# Designing a minibinder against N-acetylglucosamine-induced protein 1

The target is N-acetylglucosamine-induced protein 1 from Leotiomycetes.

Target sequence: MSRYRQWTATTTAEYGNLTDYLLAHRLPKTWGTPPFTPLSCVPFENPSDYRVLLNDWPYGFSPNITHMIAWTRTFIPIDSDIGDITLESRKSIESFVKRYFVDRIGHHAEPRVIWFKNWAALQSVKALDHIHVLVRDVNPCLIEEWTRDQK

Starting binder sequence: MYNLFPVSSSDFSPDEDPVIPNDEDSPMIRLIKGEDGKAYMRLLKPNGEPFDTEEEAEEAAKKAL

A model of the two together, with the target as the first chain:
Amino acid sequence: MSRYRQWTATTTAEYGNLTDYLLAHRLPKTWGTPPFTPLSCVPFENPSDYRVLLNDWPYGFSPNITHMIAWTRTFIPIDSDIGDITLESRKSIESFVKRYFVDRIGHHAEPRVIWFKNWAALQSVKALDHIHVLVRDVNPCLIEEWTRDQK
Amino acid sequence: MYNLFPVSSSDFSPDEDPVIPNDEDSPMIRLIKGEDGKAYMRLLKPNGEPFDTEEEAEEAAKKAL
Repeated sequence: MSRYRQWTATTTAEYGNLTDYLLAHRLPKTWGTPPFTPLSCVPFENPSDYRVLLNDWPYGFSPNITHMIAWTRTFIPIDSDIGDITLESRKSIESFVKRYFVDRIGHHAEPRVIWFKNWAALQSVKALDHIHVLVRDVNPCLIEEWTRDQK
Repeated sequence: MYNLFPVSSSDFSPDEDPVIPNDEDSPMIRLIKGEDGKAYMRLLKPNGEPFDTEEEAEEAAKKAL
């Protein structure tokens, strides 16, 4: 059994699910438990409503790619008619990714940043919205800055 | 087919597929642009091959994401 699978099994036994673990250990204690009361209903608008973390789960990516997850207590709605998140949510996410990641990298940044969101039916943590952010060839100091626990 | 899951994503160009050795339980993820112009996530077994059944692929997606 891999260290991550063993760690996940132990965490689930102690906390019951990954959501409870994240809220207890990785996310701000002021968020409480679901249902949340975000300061903004717009995803990623208010810095108190989100936290960027390194992904603890190993995936088969290139060594020059860093996988982060931006967790939010703000709901990210789906538009079932188009089979995607709502246009408003997409604009909010794109604005966030630009100011938080792309603008910080600077020159030639756009091709080095990708985000994606899995829909709720396939998410491992369903009570807590999030997006995946992949960055390529980014300075480790910047990675630490993005993922640093401010408290 | 069953290894492709729709996602919301940024615009992207397919990059070369880096091979990252990981432990034997971790799936590989690729972002794919379909002919419909929509983004999909492809999950692959740690050795880079497709999962053998739809149930295995769905279970891996739930554990990994």

Nothing here is measured in the laboratory: all structures and effects on binding are computational predictions.

## The binder's long loop and helix

Trial 1 makes the swaps F12Y/A61Q and scores below the starting design. Originally, the binder's loop residue F12 rests against target I114, while A61, in its helix, only grazes target L122. Both replacements are larger and more polar, but the variant cannot be placed reliably on the target, so neither can be singled out. The starting sequence remains the working design.

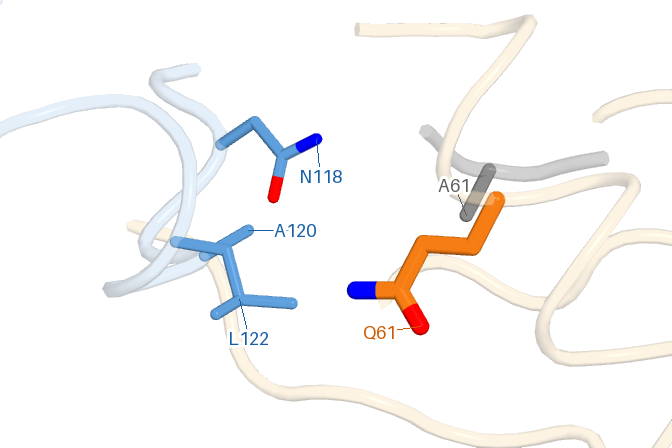
The A61Q swap near target N118, A120 and L122, with the old side chain gray, the new one orange and target residues blue. Each close-up shows one of several predicted models, with close polar atoms joined by dashes; the discussion ignores those that don't recur across predictions.

Trial 2, D17F/D23N, scores above the working design. Neither binder aspartate had a stable contact, and N23 has none either. F17, however, lies against target I65, R112, I114, L134, V135 and R136, while the neighboring binder E16 gains a backbone hydrogen bond to target R136. Aliphatic side chains and the carbon stems of arginines suit a phenyl ring, making F17 the likelier contributor, although it is not tested alone. Both swaps are kept.

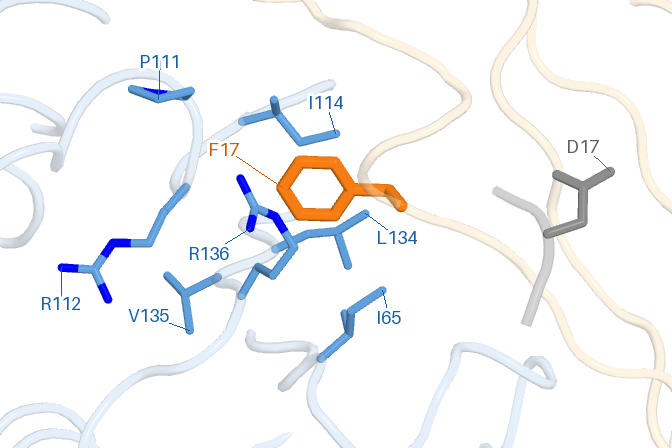
D17F among target I65, R112, I114, L134, V135 and R136, with the old binder superimposed on the new pose.

With I29P, trial 3 also scores higher. The binder's isoleucine touched target Y59, F61 and F116, whereas proline touches only Y59. Binder M41 now reaches target Y59 and F116, and binder S8 loses a hydrogen bond to target W119. These contacts do not clearly explain the gain, though proline may hold the loop in a useful shape. P29 joins the working design.

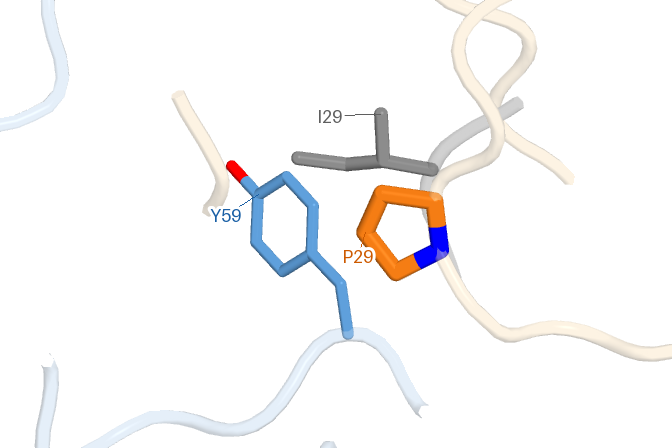
I29P beside target Y59, with the old binder superimposed on the new pose.

Trial 4 introduces E16L/M41L and scores above the working design. At binder position 16, leucine gives up the salt bridge to target R136, keeps the backbone hydrogen bond and leans on target P111. On the binder's third strand, L41 retains target Y59 but not F116. The binder repositions, and its A61 gains a backbone hydrogen bond to target N118. The salt bridge appears dispensable, though the credit cannot be divided between the swaps. Both carry forward.

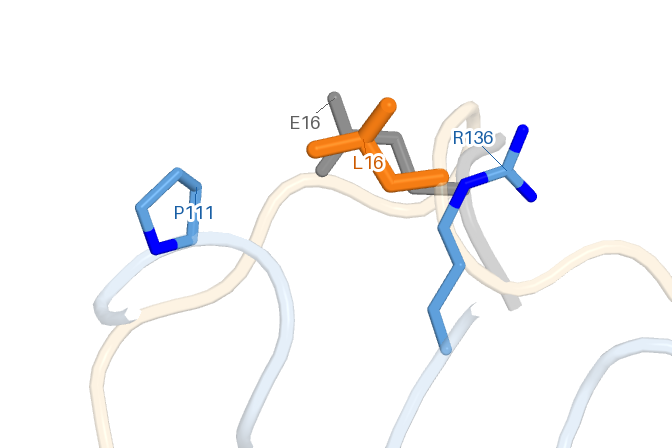
E16L next to target P111 and R136.

## The C-terminus and the loop along the target's strands

Trial 5, L65T, scores far below the working design. The binder's terminal leucine nestled among target W7, L18, I69, W71 and H130, with a backbone hydrogen bond to H132. Threonine merely brushes the histidines, and the bond from binder A61 to target N118 also disappears. A short, polar side chain is probably a poor filling for this largely aromatic and aliphatic pocket.

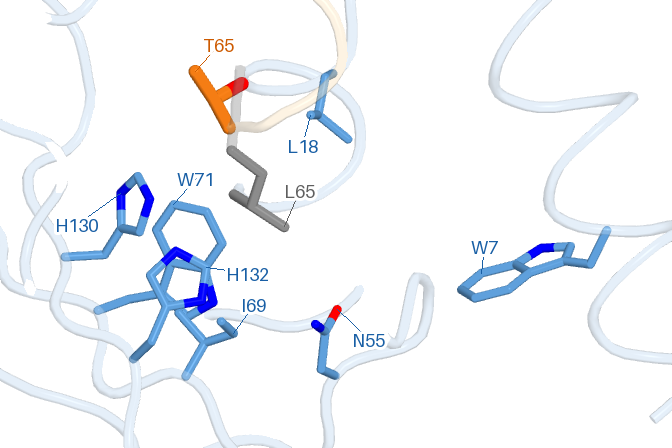
L65T among target W7, L18, I69, W71, H130 and H132.

In trial 6, S10L/I20Q scores much lower than the working design. Binder S10 bonded to the backbone of target W115 through both its main chain and its hydroxyl. Leucine touches target I114 and W115 but makes neither bond. Binder Q20 preserves the backbone pairing with target G60, and the pose moves. Losing serine's hydrogen bonds is a plausible cause, but the glutamine may contribute.

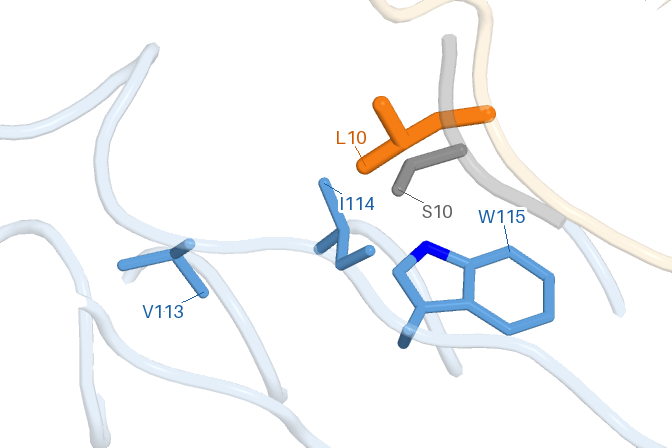
S10L alongside target V113, I114 and W115.

The F17Y/P18A pair of trial 7 falls far below the working design. Of the broad target patch covered by binder F17, tyrosine retains only I114 and L134. Alanine at binder position 18 loses proline's backbone hydrogen bond with target S62, and in the altered pose binder L16 no longer bonds to target R136. The added hydroxyl may be costly to bury, the loop may need proline's stiffness, or both.

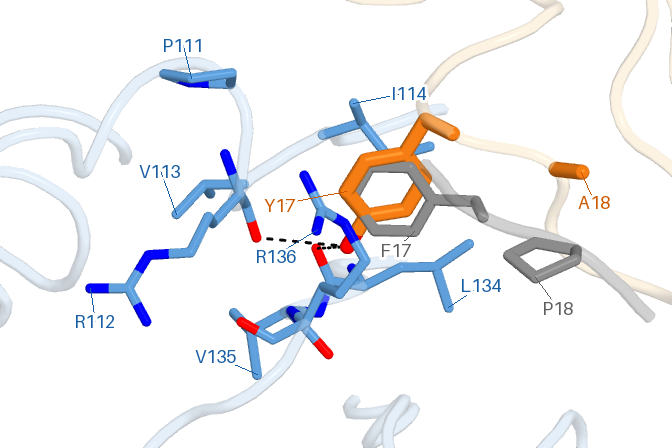
F17Y/P18A near target P111, R112, I114, L134, V135 and R136.

Trial 8 changes only V7N, and it scores far lower. The binder's valine sat against target F116, K117 and N118; with asparagine, no dependable pose emerges. There are thus no new contacts to compare. Valine is nonpolar and favors an extended backbone, and either property could matter beside this target strand.

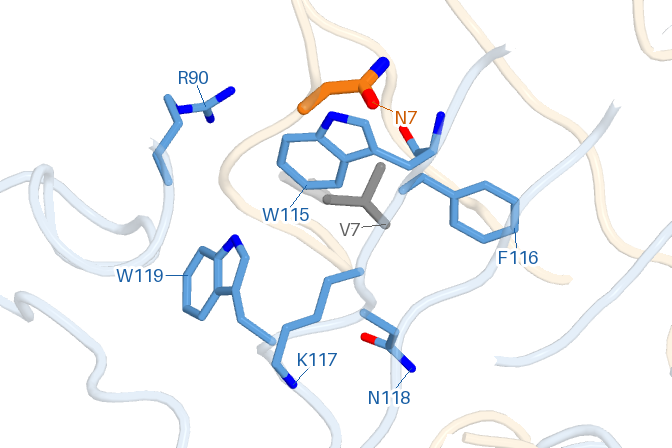
V7N near target F116, K117 and N118, with the variant superimposed on the earlier design's pose.

Trial 9, F12E/M28Q, also scores well below the working design. Binder F12 touched target I114, and binder M28 lay against target Y59 and G60. Neither replacement holds a contact, and as the binder moves, its L41 leaves target Y59 too. Polar groups are probably poor substitutes on these nonpolar surfaces, though the share due to each swap is unknown.

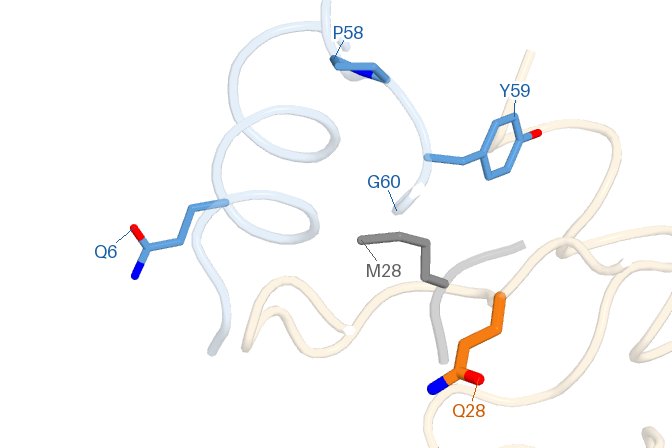
M28Q near target P58, Y59 and G60.

S8W, in trial 10, scores below the working design. Tryptophan keeps the binder's backbone pairing with target K117, spreads over target I78, G83, D84, I85 and W119, and bonds to the backbone of G83. It gives up serine's hydrogen bond to D84 and its contact with W115. The extra surface apparently fails to make up for a small, well-placed hydroxyl.

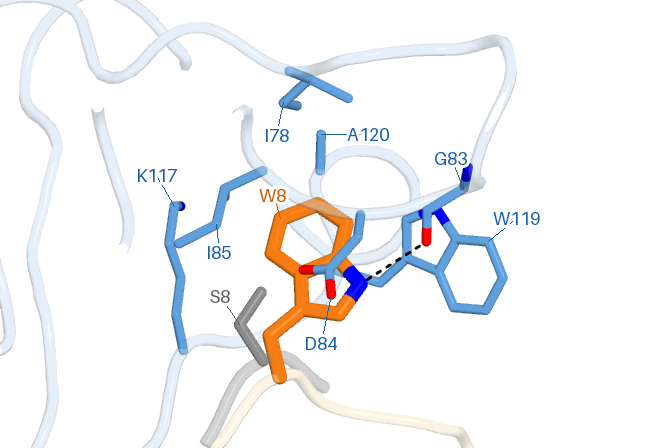
S8W among target I78, G83, D84, I85, K117 and W119.

## Around the target's P58 to P63 loop

Trial 11 makes the single swap I20E and scores above the working design. Binder position 20 keeps its backbone pairing with target G60, while its packing moves from G60 to P63. Binder N23 now touches target G60 and hydrogen-bonds to its backbone. No salt bridge appears, so the benefit may come from the way the loop settles. E20 is carried forward.

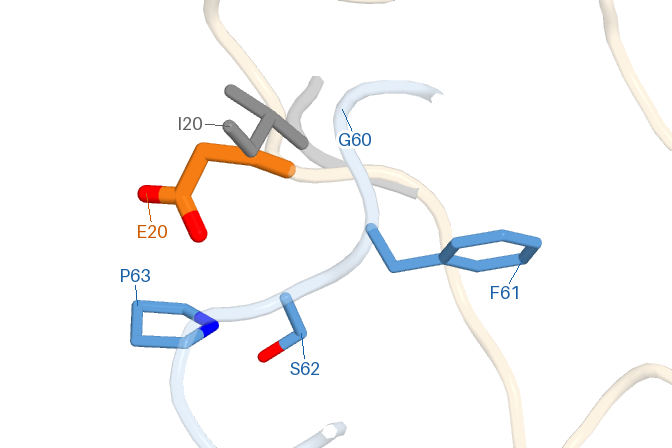
I20E beside target G60, F61, S62 and P63.

Trial 12 combines F12P/A39F and scores far below the updated working design. Proline at binder position 12 loses target I114, while position 39, on the binder's third strand, has no stable target contact before or after. The pose changes, and binder N23 releases target G60. The lost phenyl ring is the more visible explanation, but a bulky F39 could also disturb the binder's fold.

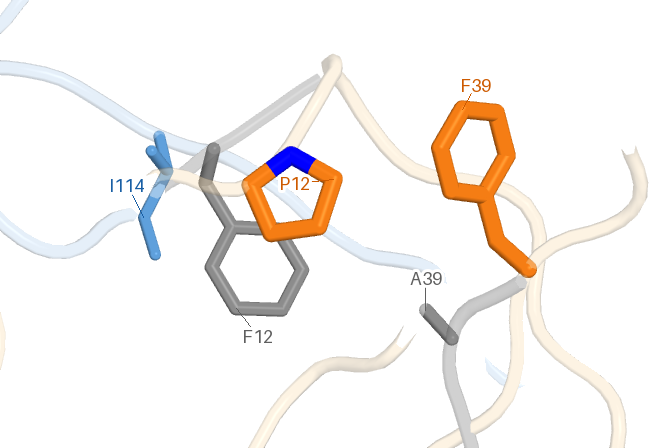
F12P/A39F, shown with target I114.

P6R/M28K, in trial 13, scores about level with the working design. On the binder's first strand, R6 exchanges proline's contact with target W119 for a salt bridge to target D84. Binder K28 keeps target Y59 but loses methionine's contacts with Y4 and W7, and binder L65 loses its bond to target H132. Gains and losses may cancel, and neither swap is retained.

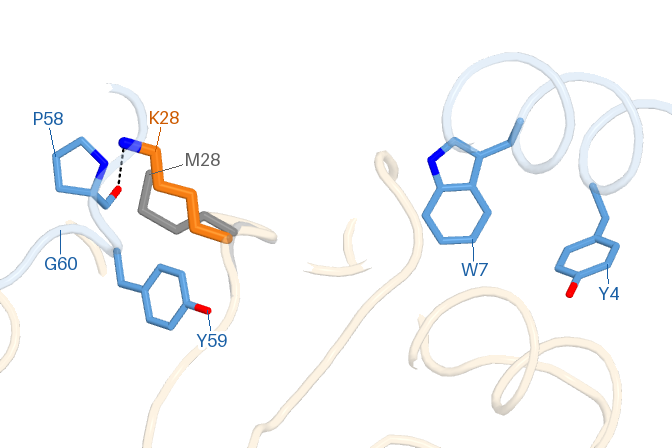
M28K near target Y4, W7, Y59 and G60.

Trial 14, P6I/P29W, scores far below the working design. Binder I6 touches target W119 just as proline did. Binder W29 leaves target W7 and extends from Y59 to F61, H67, F116 and L134. The binder shifts, however, and its M28 and L41 lose target Y59, while its N23 loses the bond to target G60. The large ring probably displaces neighboring contacts, although an effect of I6 cannot be excluded.

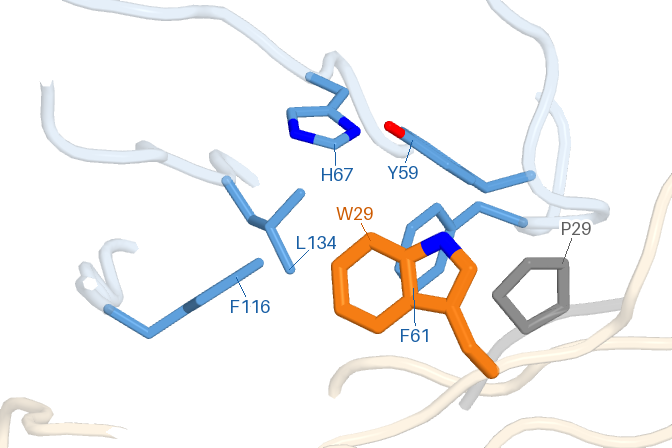
P29W among target Y59, F61, H67, F116 and L134, with the old binder superimposed on the new pose.

## The target's nonpolar patches and their margins

For trial 15, L16F/L65K, the outcome is far below the working design. Binder F16 moves from target P111 onto I65, R112, I114, L134 and V135, the patch used by binder F17. Binder K65 abandons target L18, W71 and H130, loses the backbone bonds to Y59 and H132, and touches only S124. The pose changes as well. As with threonine, the terminal pocket seems to disfavor a polar replacement, though F16 may add to the loss.

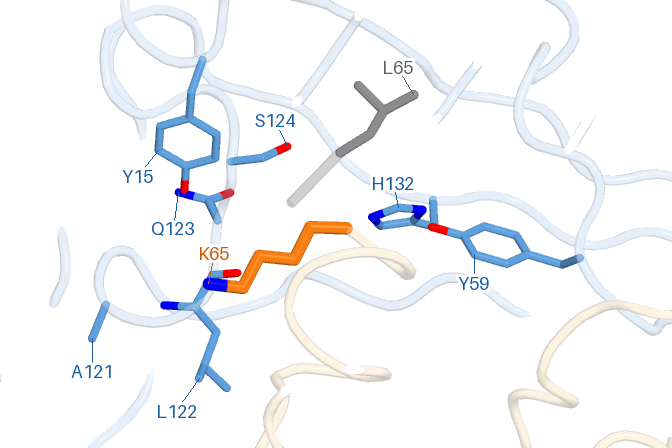
L65K near target Y59, L122, S124 and H132.

Trial 16 tests F12P alone, and it scores far lower than the working design. The contact with target I114 again vanishes. In the shifted pose, binder V7 leaves target K117 and N118, and binder S8 loses its bond to target D84. This swap is therefore enough for a large drop without A39F. Together with the tyrosine and glutamate variants, it suggests that an unsubstituted phenyl ring helps position this stretch of loop.

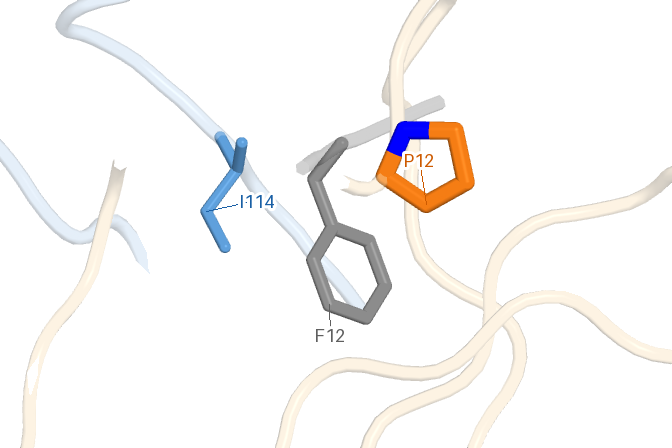
F12P beside target I114.

Trial 17 pairs P18W/P29F and lands far below the working design. Binder W18 loses the backbone bond with target S62 and instead covers target P111 to I114 and L134 to R136. Binder F29 trades target W7 and Y59 for F61 and F116. With the pose altered, binder F12 leaves target I114 and binder E20 unpairs from target G60. Either ring may be disruptive, as may the loss of either proline's constraint on the backbone.

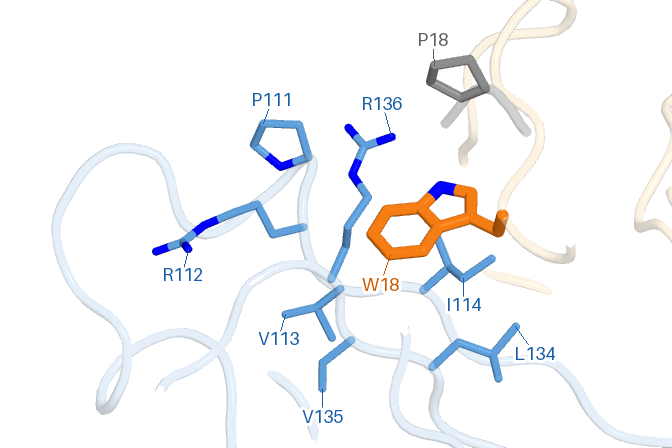
P18W against target P111, R112, I114, L134 and R136, with the old binder superimposed on the new pose.

In trial 18, L16F/V19A scores below the working design. Binder V19 only skimmed target G60, F61 and S62, and alanine makes no lasting contact. Binder F16 again enters the patch around target I114 and L134, while binder F17 loses target R112, V135 and R136. The neighboring rings appear to compete for one site. The drop is smaller than in trial 15, consistent with L65K having carried a cost of its own.

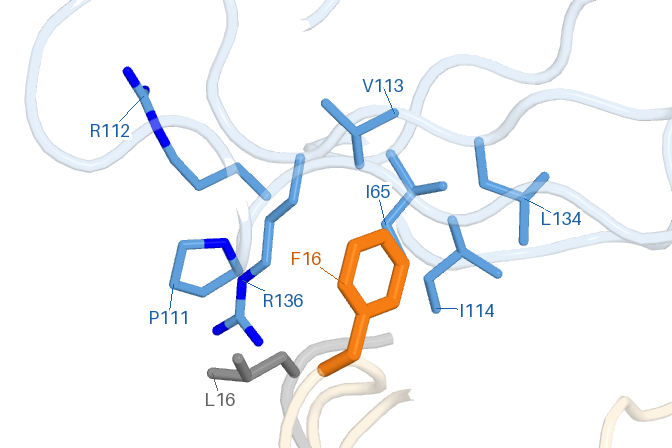
L16F near target I65, P111, R112, I114, L134 and R136.

Trial 19, D25G, scores far below the working design. Binder D25 has no stable target contact in that design, and glycine comes only into marginal contact with target S2 and Y4. The contacts do not account for the loss. Glycine's flexibility may loosen the loop that presents binder N23, M28 and P29.

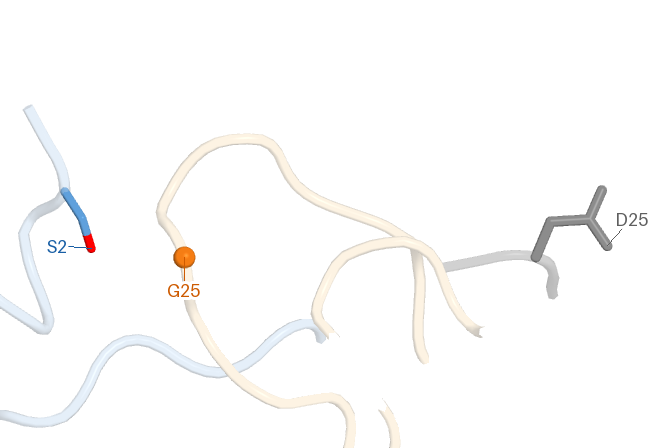
D25G near target S2, with the old binder superimposed on the new pose.

## The complete interface

The best design is the one from trial 11, carrying E16L/D17F/I20E/D23N/I29P/M41L. It scores far above the starting design, and its interface is predicted with confidence.

Final binder sequence: MYNLFPVSSSDFSPDLFPVEPNNEDSPMPRLIKGEDGKAYLRLLKPNGEPFDTEEEAEEAAKKAL

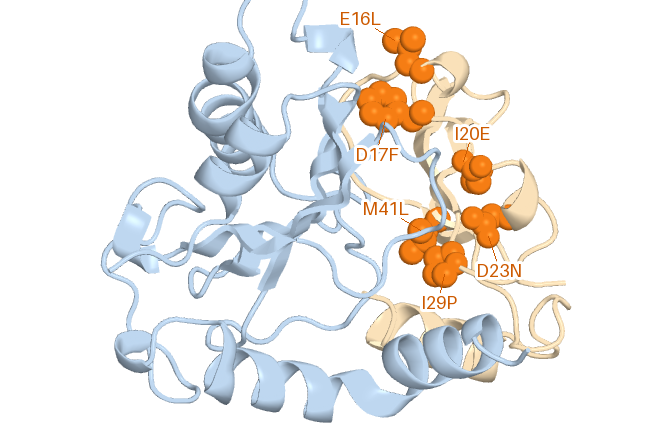
The whole final complex, with the target pale blue, the binder pale orange and side chains that differ from the start as orange spheres.

The predictions favor nonpolar side chains fitted to particular target surfaces. Binder F17 covers the patch formed by target F61, I65, R112, I114, L134, V135 and R136, with the smaller binder L16 at its edge. Binder F12 rests on target I114, and binder L65 fills the pocket lined by target L18, W71 and H130. Binder V7 lies along target K117 and N118, while binder M28, P29 and L41 gather around target Y59. Of these, positions 7, 12 and 65 each suffer a large predicted loss from a single swap.

Between these anchors, the predictions favor residues that support hydrogen bonding and loop shape. Small serines at binder positions 8 and 10 bond to target D84, K117 and W115. Binder P18, E20 and N23 follow the target backbone at S62 and G60. Proline is preferred to isoleucine at binder position 29, and aspartate to glycine at 25, although D25 has no stable target contact.

The predictions argue against polar replacements at binder positions 7 and 65, and against giving up phenylalanine at 12. Tryptophan at position 8 is disfavored, as, on the evidence of paired swaps, are tyrosine at 17 and aromatic rings at 16, 18 or 29. A bulkier residue can touch more of this target and still score lower, probably because it displaces contacts that already fit.